# A helical minibinder against a DUF4258 protein

The target was a DUF4258 domain-containing protein from the DPANN group, possibly a single domain of it: MKIRRIIIEELAQEKILGHGLEIVEVENGMLFGNPKFLNDRYGRYLAITHHNRYITVVFEYINLDAHVITAYKSSDWQIILYKRK

The starting binder had 88 residues: GLSSAEEYRRHLRKFAARMRKQAEKYGVEPSKITAKIALEALDILEEELGDDFDFLMFAAFEGEEDSPEKRRFMRAFFEAAKKVIAAQ

The predicted pose of the binder on its target:
């Protein structure tokens, strides 16, 4: 999947911070964490990636842009999927 | 920090602990679901489910508590686990 830009608007930033993540952590994970992507079959994507720790980023993919909806620390099953790919 | 293999094993132990909570429902003694058994069962499951593996695993853990997708994943997982246990 090619991602041109990562867009994190104020509502998504509030959710990310509320989960105890930093915005830079999400950006760096998406750009440099070698993300692995899942599709929920309803137009949303999950990126399982890392920046110092495993995180999961929920986003909509529109015209090569990733519009981030939220992010949180990855669960064990998500880390297992990451490592199996 | 831990090596990638050690991290994987750590998360497999936590995953196995989660699966032990379901084991009796599917006819498997919980104590037999070790990290090693869970890993080997996932290998069998990924082979059997093919392209459906990621989706069913996602549905099992992010979807409704009692769904056809979750039941399919859990049944397949514990049938694979039984095969691995029997081959010990």
């Amino acid at each position: 999947m090619k991602i041109r830009r990562i867009i994190i608007e104020e509502l998504a930033q509030e959710k990310i911070l509320g989960h105890g993540l930093e915005i830079v952590e999400v950006e760096n994970g998406m750009l440099f964490g070698n993300p692995k992507f899942l599709n929920d079959r309803y137009g949303r994507y999950l990126a399982i990636t890392h920046h110092n720790r495993y995180i999961t980023v929920v986003f909509e993919y529109i015209n090569l842009d990733a519009h981030v909806i939220t992010a949180y620390k990855s669960s064990d099953w998500q880390i297992i999927l990451y490592k199996r790919k | 920090g831990l090596s990638s293999a050690e991290e994987y094993r750590r998360h497999l132990r936590k995953f196995a602990a989660r699966m032990r909570k379901q084991a009796e429902k599917y006819g498997v003694e919980p104590s037999k679901i070790t990290a090693k058994i869970a890993l080997e069962a996932l290998d069998i499951l990924e082979e059997e489910l093919g392209d459906d593996f990621d989706f069913l695993m996602f549905a099992a853990f992010e979807g409704e508590e009692d769904s056809p997708e979750k039941r399919r994943f859990m049944r397949a997982f514990f049938e694979a686990a039984k095969k691995v246990i029997a081959a010990q």

The site had a helical part and a strand part. The binder's first helix lay against target Asp76, Trp77, Ile79, Ile80 and Lys83, and its second approached target Arg84. Its third covered target Trp77 and Leu81 and reached strand residues, including Leu38, Asp40 and Arg41.

Every structure and effect described here was computed, and none rests on a binding measurement. Each variant was made from, and compared with, the best design so far, called the reference.

## Around target Arg84 and Asp76

The first variant changed binder Glu46, which formed a salt bridge with target Arg84, to Met. This was predicted to weaken binding severely. The binder could no longer be placed with confidence, which suggested that the arginine needed a negative partner here and that a neutral, greasy side chain could not substitute.

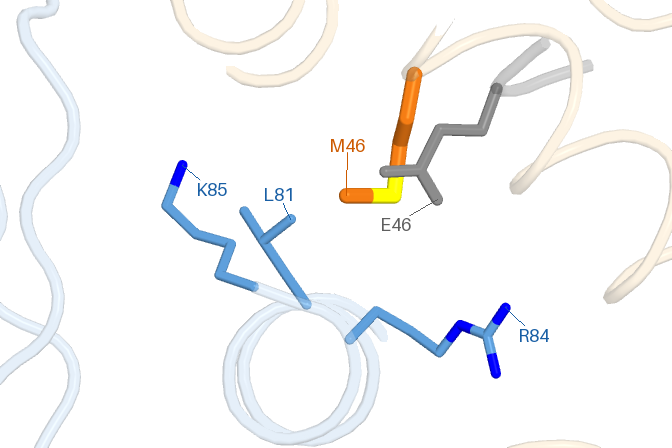
Glu46 to Met near target Leu81, Arg84 and Lys85, with the old side chain gray, the new one orange and target residues blue. Here and below, any dashes link polar atoms that lie close in one sampled model; some don't hold up in repeat predictions, and the text doesn't count them.

Binder Lys14, which rested against target Asp76, was mutated to Asn. The predicted effect was positive, and this variant became the reference. Asn14 kept the contact and added a hydrogen bond, while binder His11 gained contact with target Ile80 and binder Phe58 with target Asn39. A short amide may have met the aspartate more neatly than a long, flexible lysine.

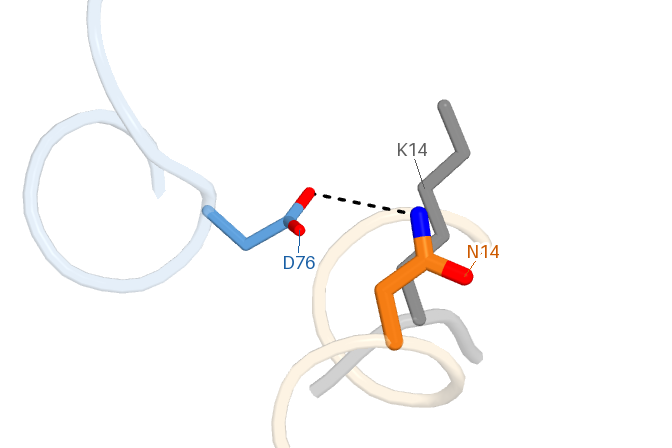
Lys14 to Asn beside target Asp76.

## The target's strands and Trp77

Leu42 to Ala came with Phe55 to Tyr. Leu42 had shared a backbone hydrogen bond with target Arg84, and Phe55 had touched target Asp40 and Arg41. Predicted binding fell sharply, and no reliable complex emerged. Alanine retains the backbone, so lost side-chain bulk or the added hydroxyl seemed likelier causes.

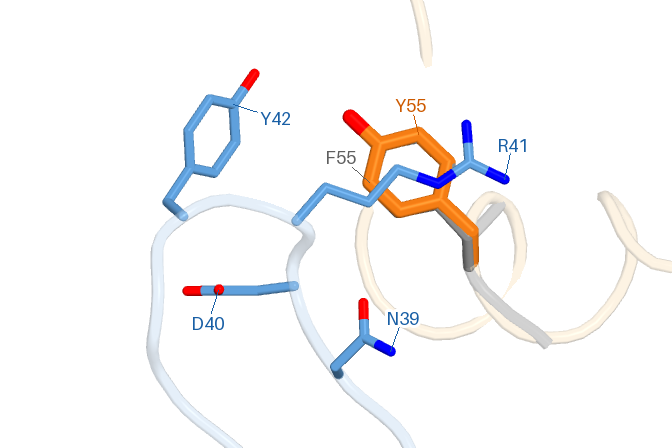
Phe55 to Tyr near target Asn39, Asp40, Arg41 and Tyr42, overlaid on the reference pose.

The next variant combined Phe15 to Arg and Phe58 to Leu. Both rings had contacted target Trp77, with Phe15 also against Ile80 and Phe58 against Asn39, Asp40 and Leu46. The predicted effect was strongly negative, and the binder's position became uncertain. Putting a charge against a hydrophobic patch was a plausible cause, though not an isolated one.

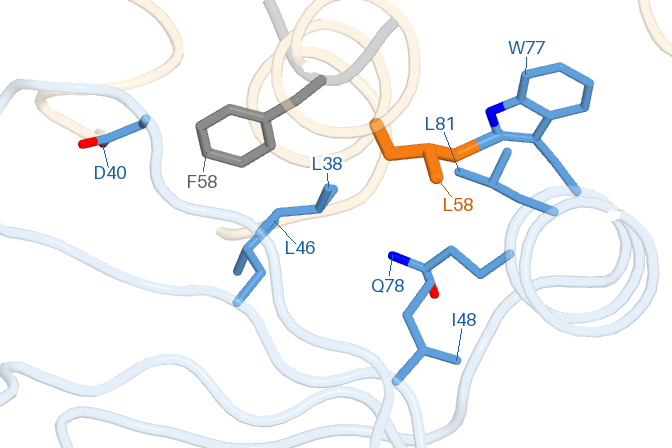
Phe58 to Leu among target Leu38, Asp40, Leu46, Trp77 and Leu81.

Tyr8 to Arg was paired with Phe55 to Trp. Tyr8 had lain against target Ile80 and Lys83 and hydrogen-bonded to Arg84, while Phe55 had met Asp40 and Arg41. The pair was predicted to weaken binding greatly and gave no trustworthy arrangement. The new arginine may have been repelled by its positive neighbours, or the tryptophan may have been too large.

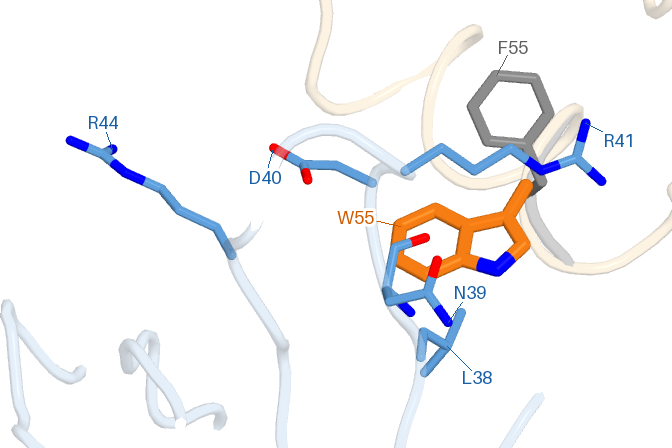
Phe55 to Trp near target Asp40, Arg41 and Arg44, superimposed on the reference pose.

Phe55 to Ser shrank the side chain beside target Asp40 and Arg41, while Met57 to Phe put a ring where methionine had touched target Trp77 and Leu81. A large loss of binding was predicted, with no dependable placement. Either lost cover over the strand or crowding against the helix could have been responsible.

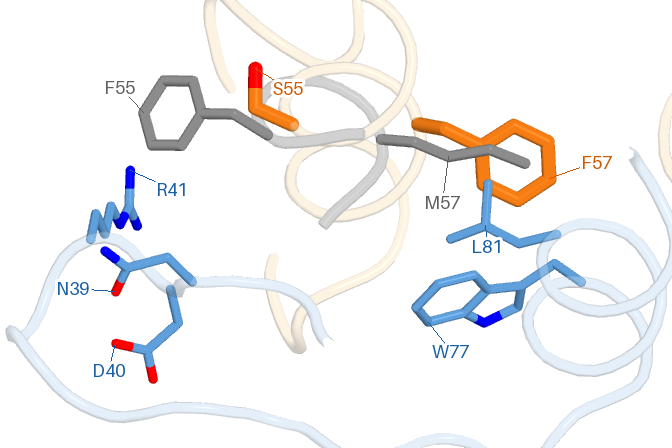
Met57 to Phe and Phe55 to Ser, with target Asp40, Arg41, Trp77 and Leu81.

Leu39 to Asp accompanied Phe61 to Met. Leu39 had only grazed target Arg84, and Phe61 had leaned on target Trp77. Together they were predicted to strengthen binding, and both entered the reference. Asp39 formed a salt bridge with Arg84, and Met61 stayed against Trp77. Binder Asp54 switched its salt bridge from target Lys85 to Lys36, and binder Leu42 lost its backbone hydrogen bond. The extra charge pair was an appealing explanation, but a more adaptable side chain against the tryptophan could also have helped.

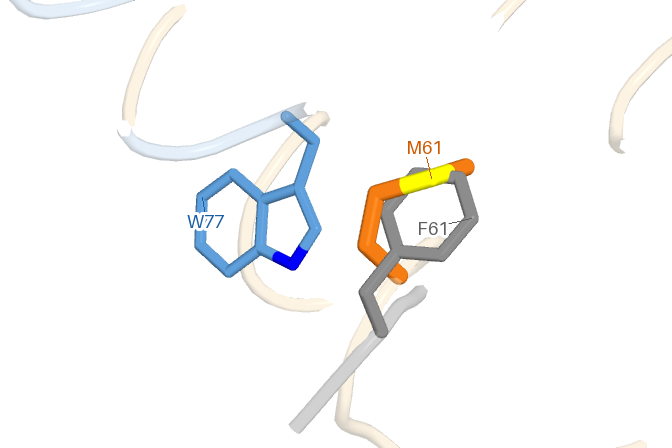
Phe61 to Met against target Trp77.

## Along the target's helical face

Glu46 to Tyr and Glu62 to Ile replaced the binder's acids at two places. Glu46 had paired with target Arg84, and Glu62 had touched target Trp77 and hydrogen-bonded to Gln78. The predicted effect was heavily negative, with no convincing complex. Given the earlier methionine result, losing the charge at position 46 may have been enough.

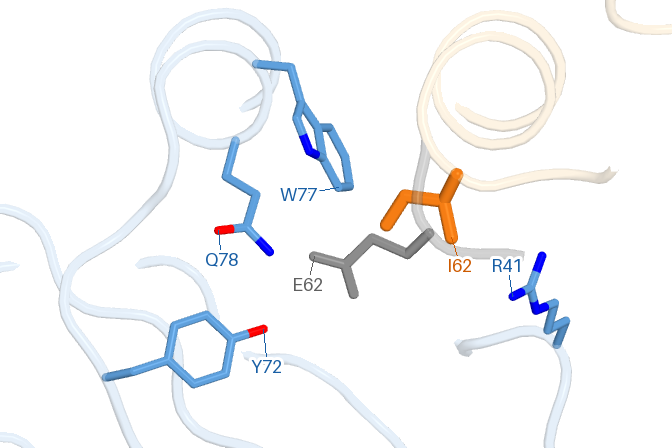
Glu62 to Ile near target Arg41, Tyr72, Trp77 and Gln78.

His11 to Phe was tried with Phe55 to Tyr. His11 had hydrogen-bonded to target Asp76 and touched Ile79 and Ile80, while Phe55 now contacted only Arg41. Binding was predicted to be much weaker, and the docking was unresolved. Phenylalanine could not supply histidine's hydrogen bond, but Tyr55 had already appeared in an unfavorable variant and remained suspect.

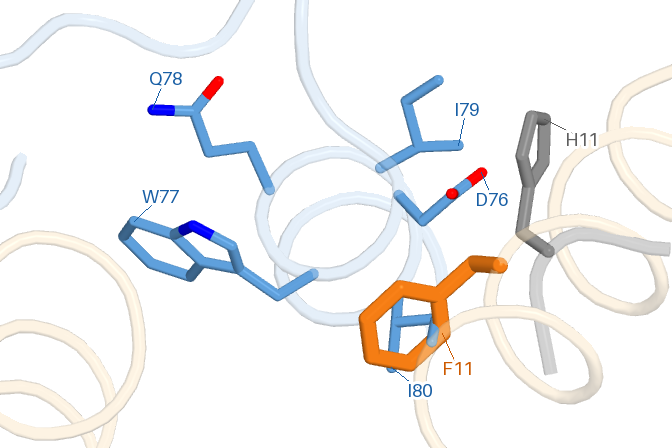
His11 to Phe near target Asp76, Ile79 and Ile80, laid onto the reference pose.

Another variant combined Tyr8 to Phe, Leu42 to Met, Phe58 to Pro and Glu62 to His. Tyr8 and Leu42 had both met target Arg84, Phe58 had touched Asp40, Leu46 and Trp77, and Glu62 had contacted Trp77 and Gln78. Predicted binding dropped steeply, leaving the binder's location in doubt. Proline may have disrupted the third helix, and Phe8 lacked the hydroxyl for a hydrogen bond to Arg84.

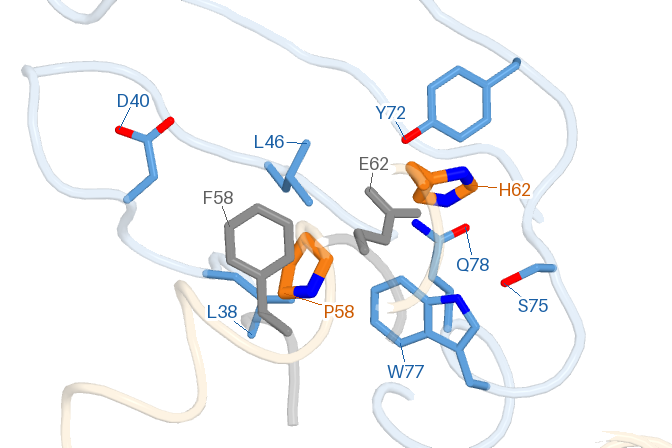
Glu62 to His and Phe58 to Pro, with target Asp40, Leu46, Trp77 and Gln78.

Ser4 to Tyr and His11 to Arg altered the binder's hydrogen-bond partners for target Lys83 and Asp76, respectively. The predicted effect was large and negative. Yet Tyr4 touched Lys83 and hydrogen-bonded to its backbone, while Arg11 formed a salt bridge with Asp76 and still reached Ile79 and Ile80. Binder Asp54 swung back from target Lys36 to Lys85. These reasonable-looking contacts did not explain the loss.

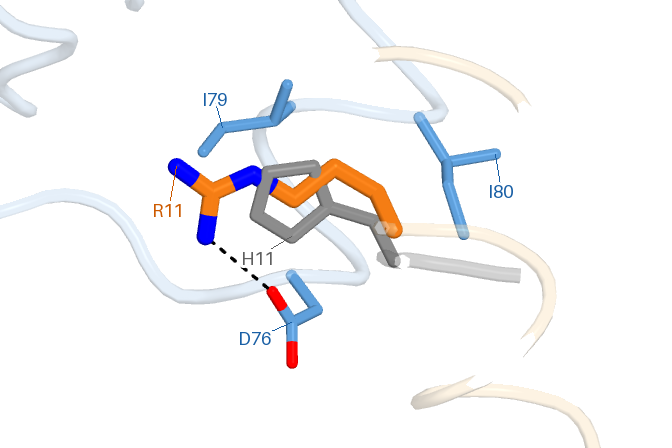
His11 to Arg beside target Asp76, Ile79 and Ile80.

Asn14 to His, Asp43 to Gln, Met61 to Ile and Glu62 to Val came together. Asn14 had hydrogen-bonded to target Asp76, Asp43 had paired with Arg84, and the other two had flanked Trp77. The combination was predicted to weaken binding markedly, and no credible binding mode remained. It removed a salt bridge and introduced adjacent beta-branched residues, which suit helices poorly, so several causes were possible.

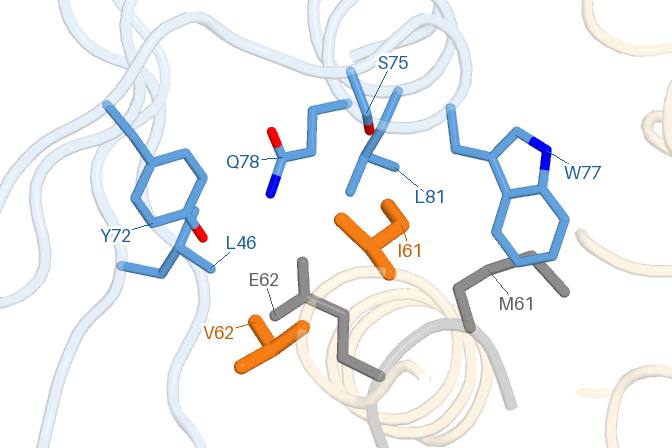
Glu62 to Val and Met61 to Ile near target Trp77, Gln78 and Leu81.

## Between target Leu38 and Leu81

Ser4 to Gln, Asp54 to Glu, Met57 to Phe and Met61 to Phe formed the next variant. Ser4 had hydrogen-bonded to target Lys83, Asp54 had met Lys36 and Leu38, and both methionines had touched Trp77, with Met57 also reaching Leu81. The prediction was for far weaker binding. Gln4 only brushed Lys83, Glu54 kept the salt bridge, and both rings contacted Trp77. Phe57 also reached target Ile80, but binder Phe53 lost Leu81, hinting that the added bulk displaced a neighbour.

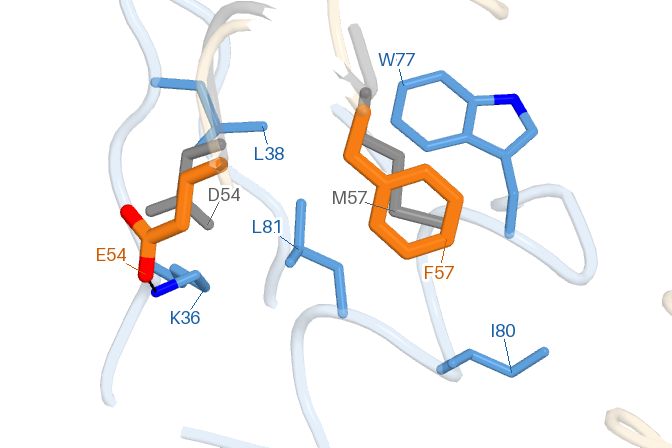
Asp54 to Glu and Met57 to Phe, with target Lys36, Leu38, Trp77, Ile80 and Leu81.

Asn14 to Phe and Asp54 to Glu were combined with Met57 to Trp and Glu62 to Lys. The old residues had contacted, in order, target Asp76, Lys36 and Leu38, Trp77 and Leu81, and Trp77 and Gln78. The predicted effect was strongly negative. Phe14 touched Asp76 without a hydrogen bond, and Lys62 made no lasting contact. Trp57 reached target Ile80, and binder Phe53 again lost Leu81. Crowding was plausible, though Glu54 was also common to both variants.

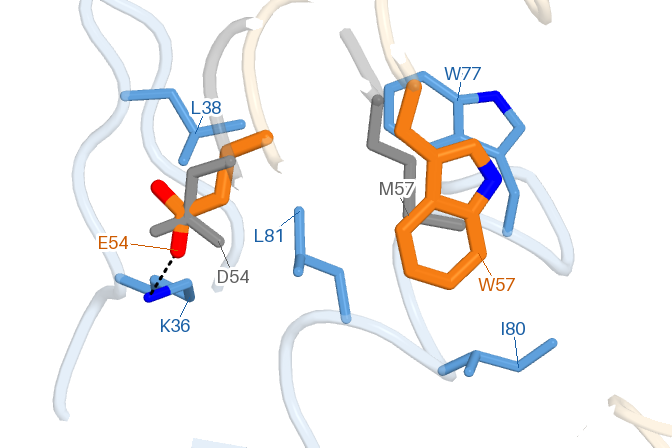
Met57 to Trp and Asp54 to Glu among target Lys36, Leu38, Trp77, Ile80 and Leu81.

## Target Trp77 and the arginines

Phe15 to Trp and Phe58 to Gln came with two loop mutations, Lys32 to Glu and Gly63 to Asp. Phe15 had by now touched only target Ile80, Phe58 had met Asp40, Leu46 and Trp77, and neither loop residue had made steady contact. This set was predicted to strengthen binding and became the reference. Trp15 spanned Trp77 and Ile80, Gln58 lay against Leu38 and Trp77, and Asp63 formed a salt bridge with target Arg41. Glu32 stayed clear of the target. Broader coverage by the tryptophan may have helped, but no mutation could be credited alone.

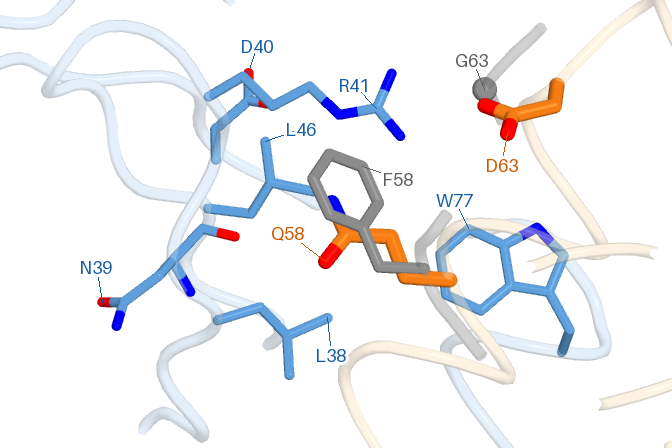
Phe58 to Gln and Gly63 to Asp near target Leu38, Asp40, Arg41 and Trp77.

Binder Asp43, a salt-bridge partner of target Arg84, was changed to His. The predicted effect was negative, though milder than the earlier losses. His43 still hydrogen-bonded to Arg84, suggesting that a neutral bond only partly replaced the charge pair.

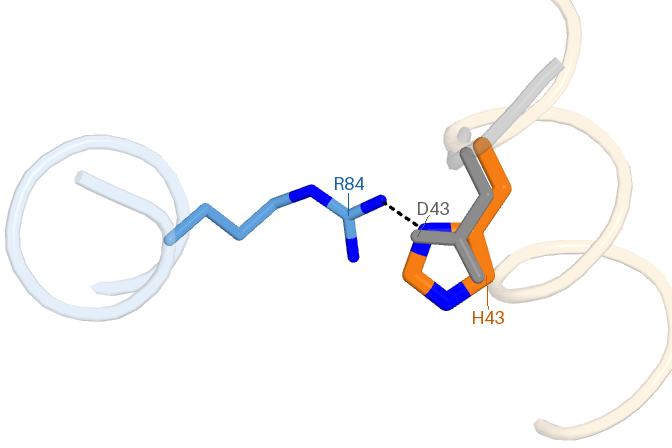
Asp43 to His beside target Arg84.

Asp63 to Ser changed the binder's loop residue that paired with target Arg41. Predicted binding was essentially unchanged, and the reference kept Asp63. Ser63 had no persistent target contact, so this peripheral salt bridge probably contributed little.

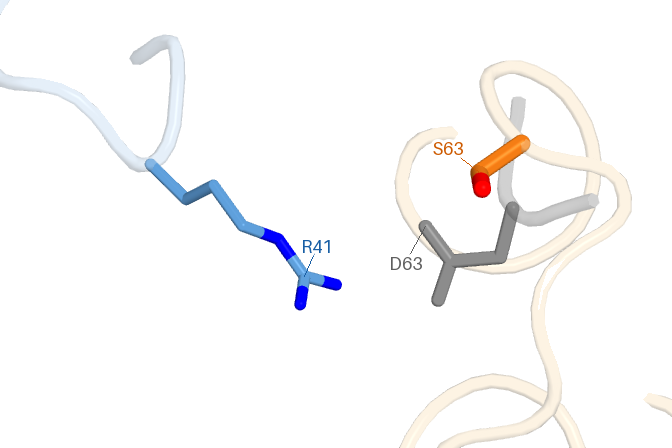
Asp63 to Ser near target Arg41.

## What the predictions favor at this site

The best design carried Lys14 to Asn, Phe15 to Trp, Lys32 to Glu, Leu39 to Asp, Phe58 to Gln, Phe61 to Met and Gly63 to Asp. It had a confidently modelled interface and was predicted to bind far better than the start: GLSSAEEYRRHLRNWAARMRKQAEKYGVEPSEITAKIADEALDILEEELGDDFDFLMQAAMEDEEDSPEKRRFMRAFFEAAKKVIAAQ

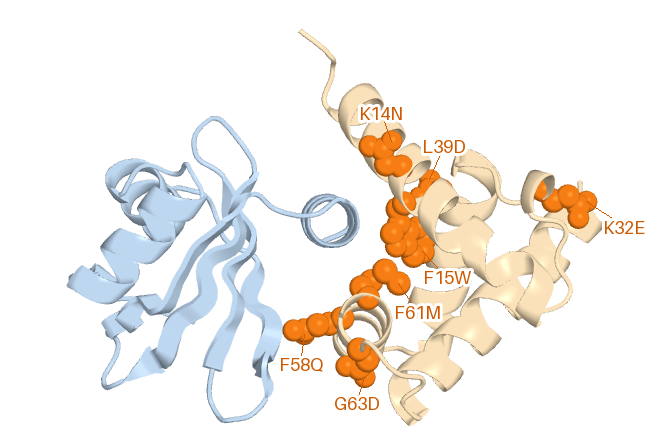
The final complex, with the target pale blue, the binder pale orange and side chains that differ from the start as orange spheres.

The predictions favored acidic residues around target Arg84. Single mutations supported binder Glu46 most strongly and Asp43 next, while Asp39 joined them in a favorable pair of mutations. The salt bridge to target Arg41 appeared dispensable. Beside target Asp76, Asn was preferred to Lys at binder position 14, although its hydrogen bond was absent from the final model.

The hydrophobic patch of target Trp77, Ile80 and Leu81 was covered by aromatic Tyr8, Trp15 and Phe53 and flexible Met57 and Met61, while position 58 accepted polar Gln. Binder Ser4, Glu7 and His11 supplied polar partners for target Lys83 and Asp76, and Asp54 did so for Lys36.

The clearest thing to avoid was removing negative charge near target Arg84. The predictions also disfavored rings at binder position 57, arginine at 8, 11 or 15, proline in the third helix, and replacing Phe55 or Glu62, although these were only tried alongside other mutations.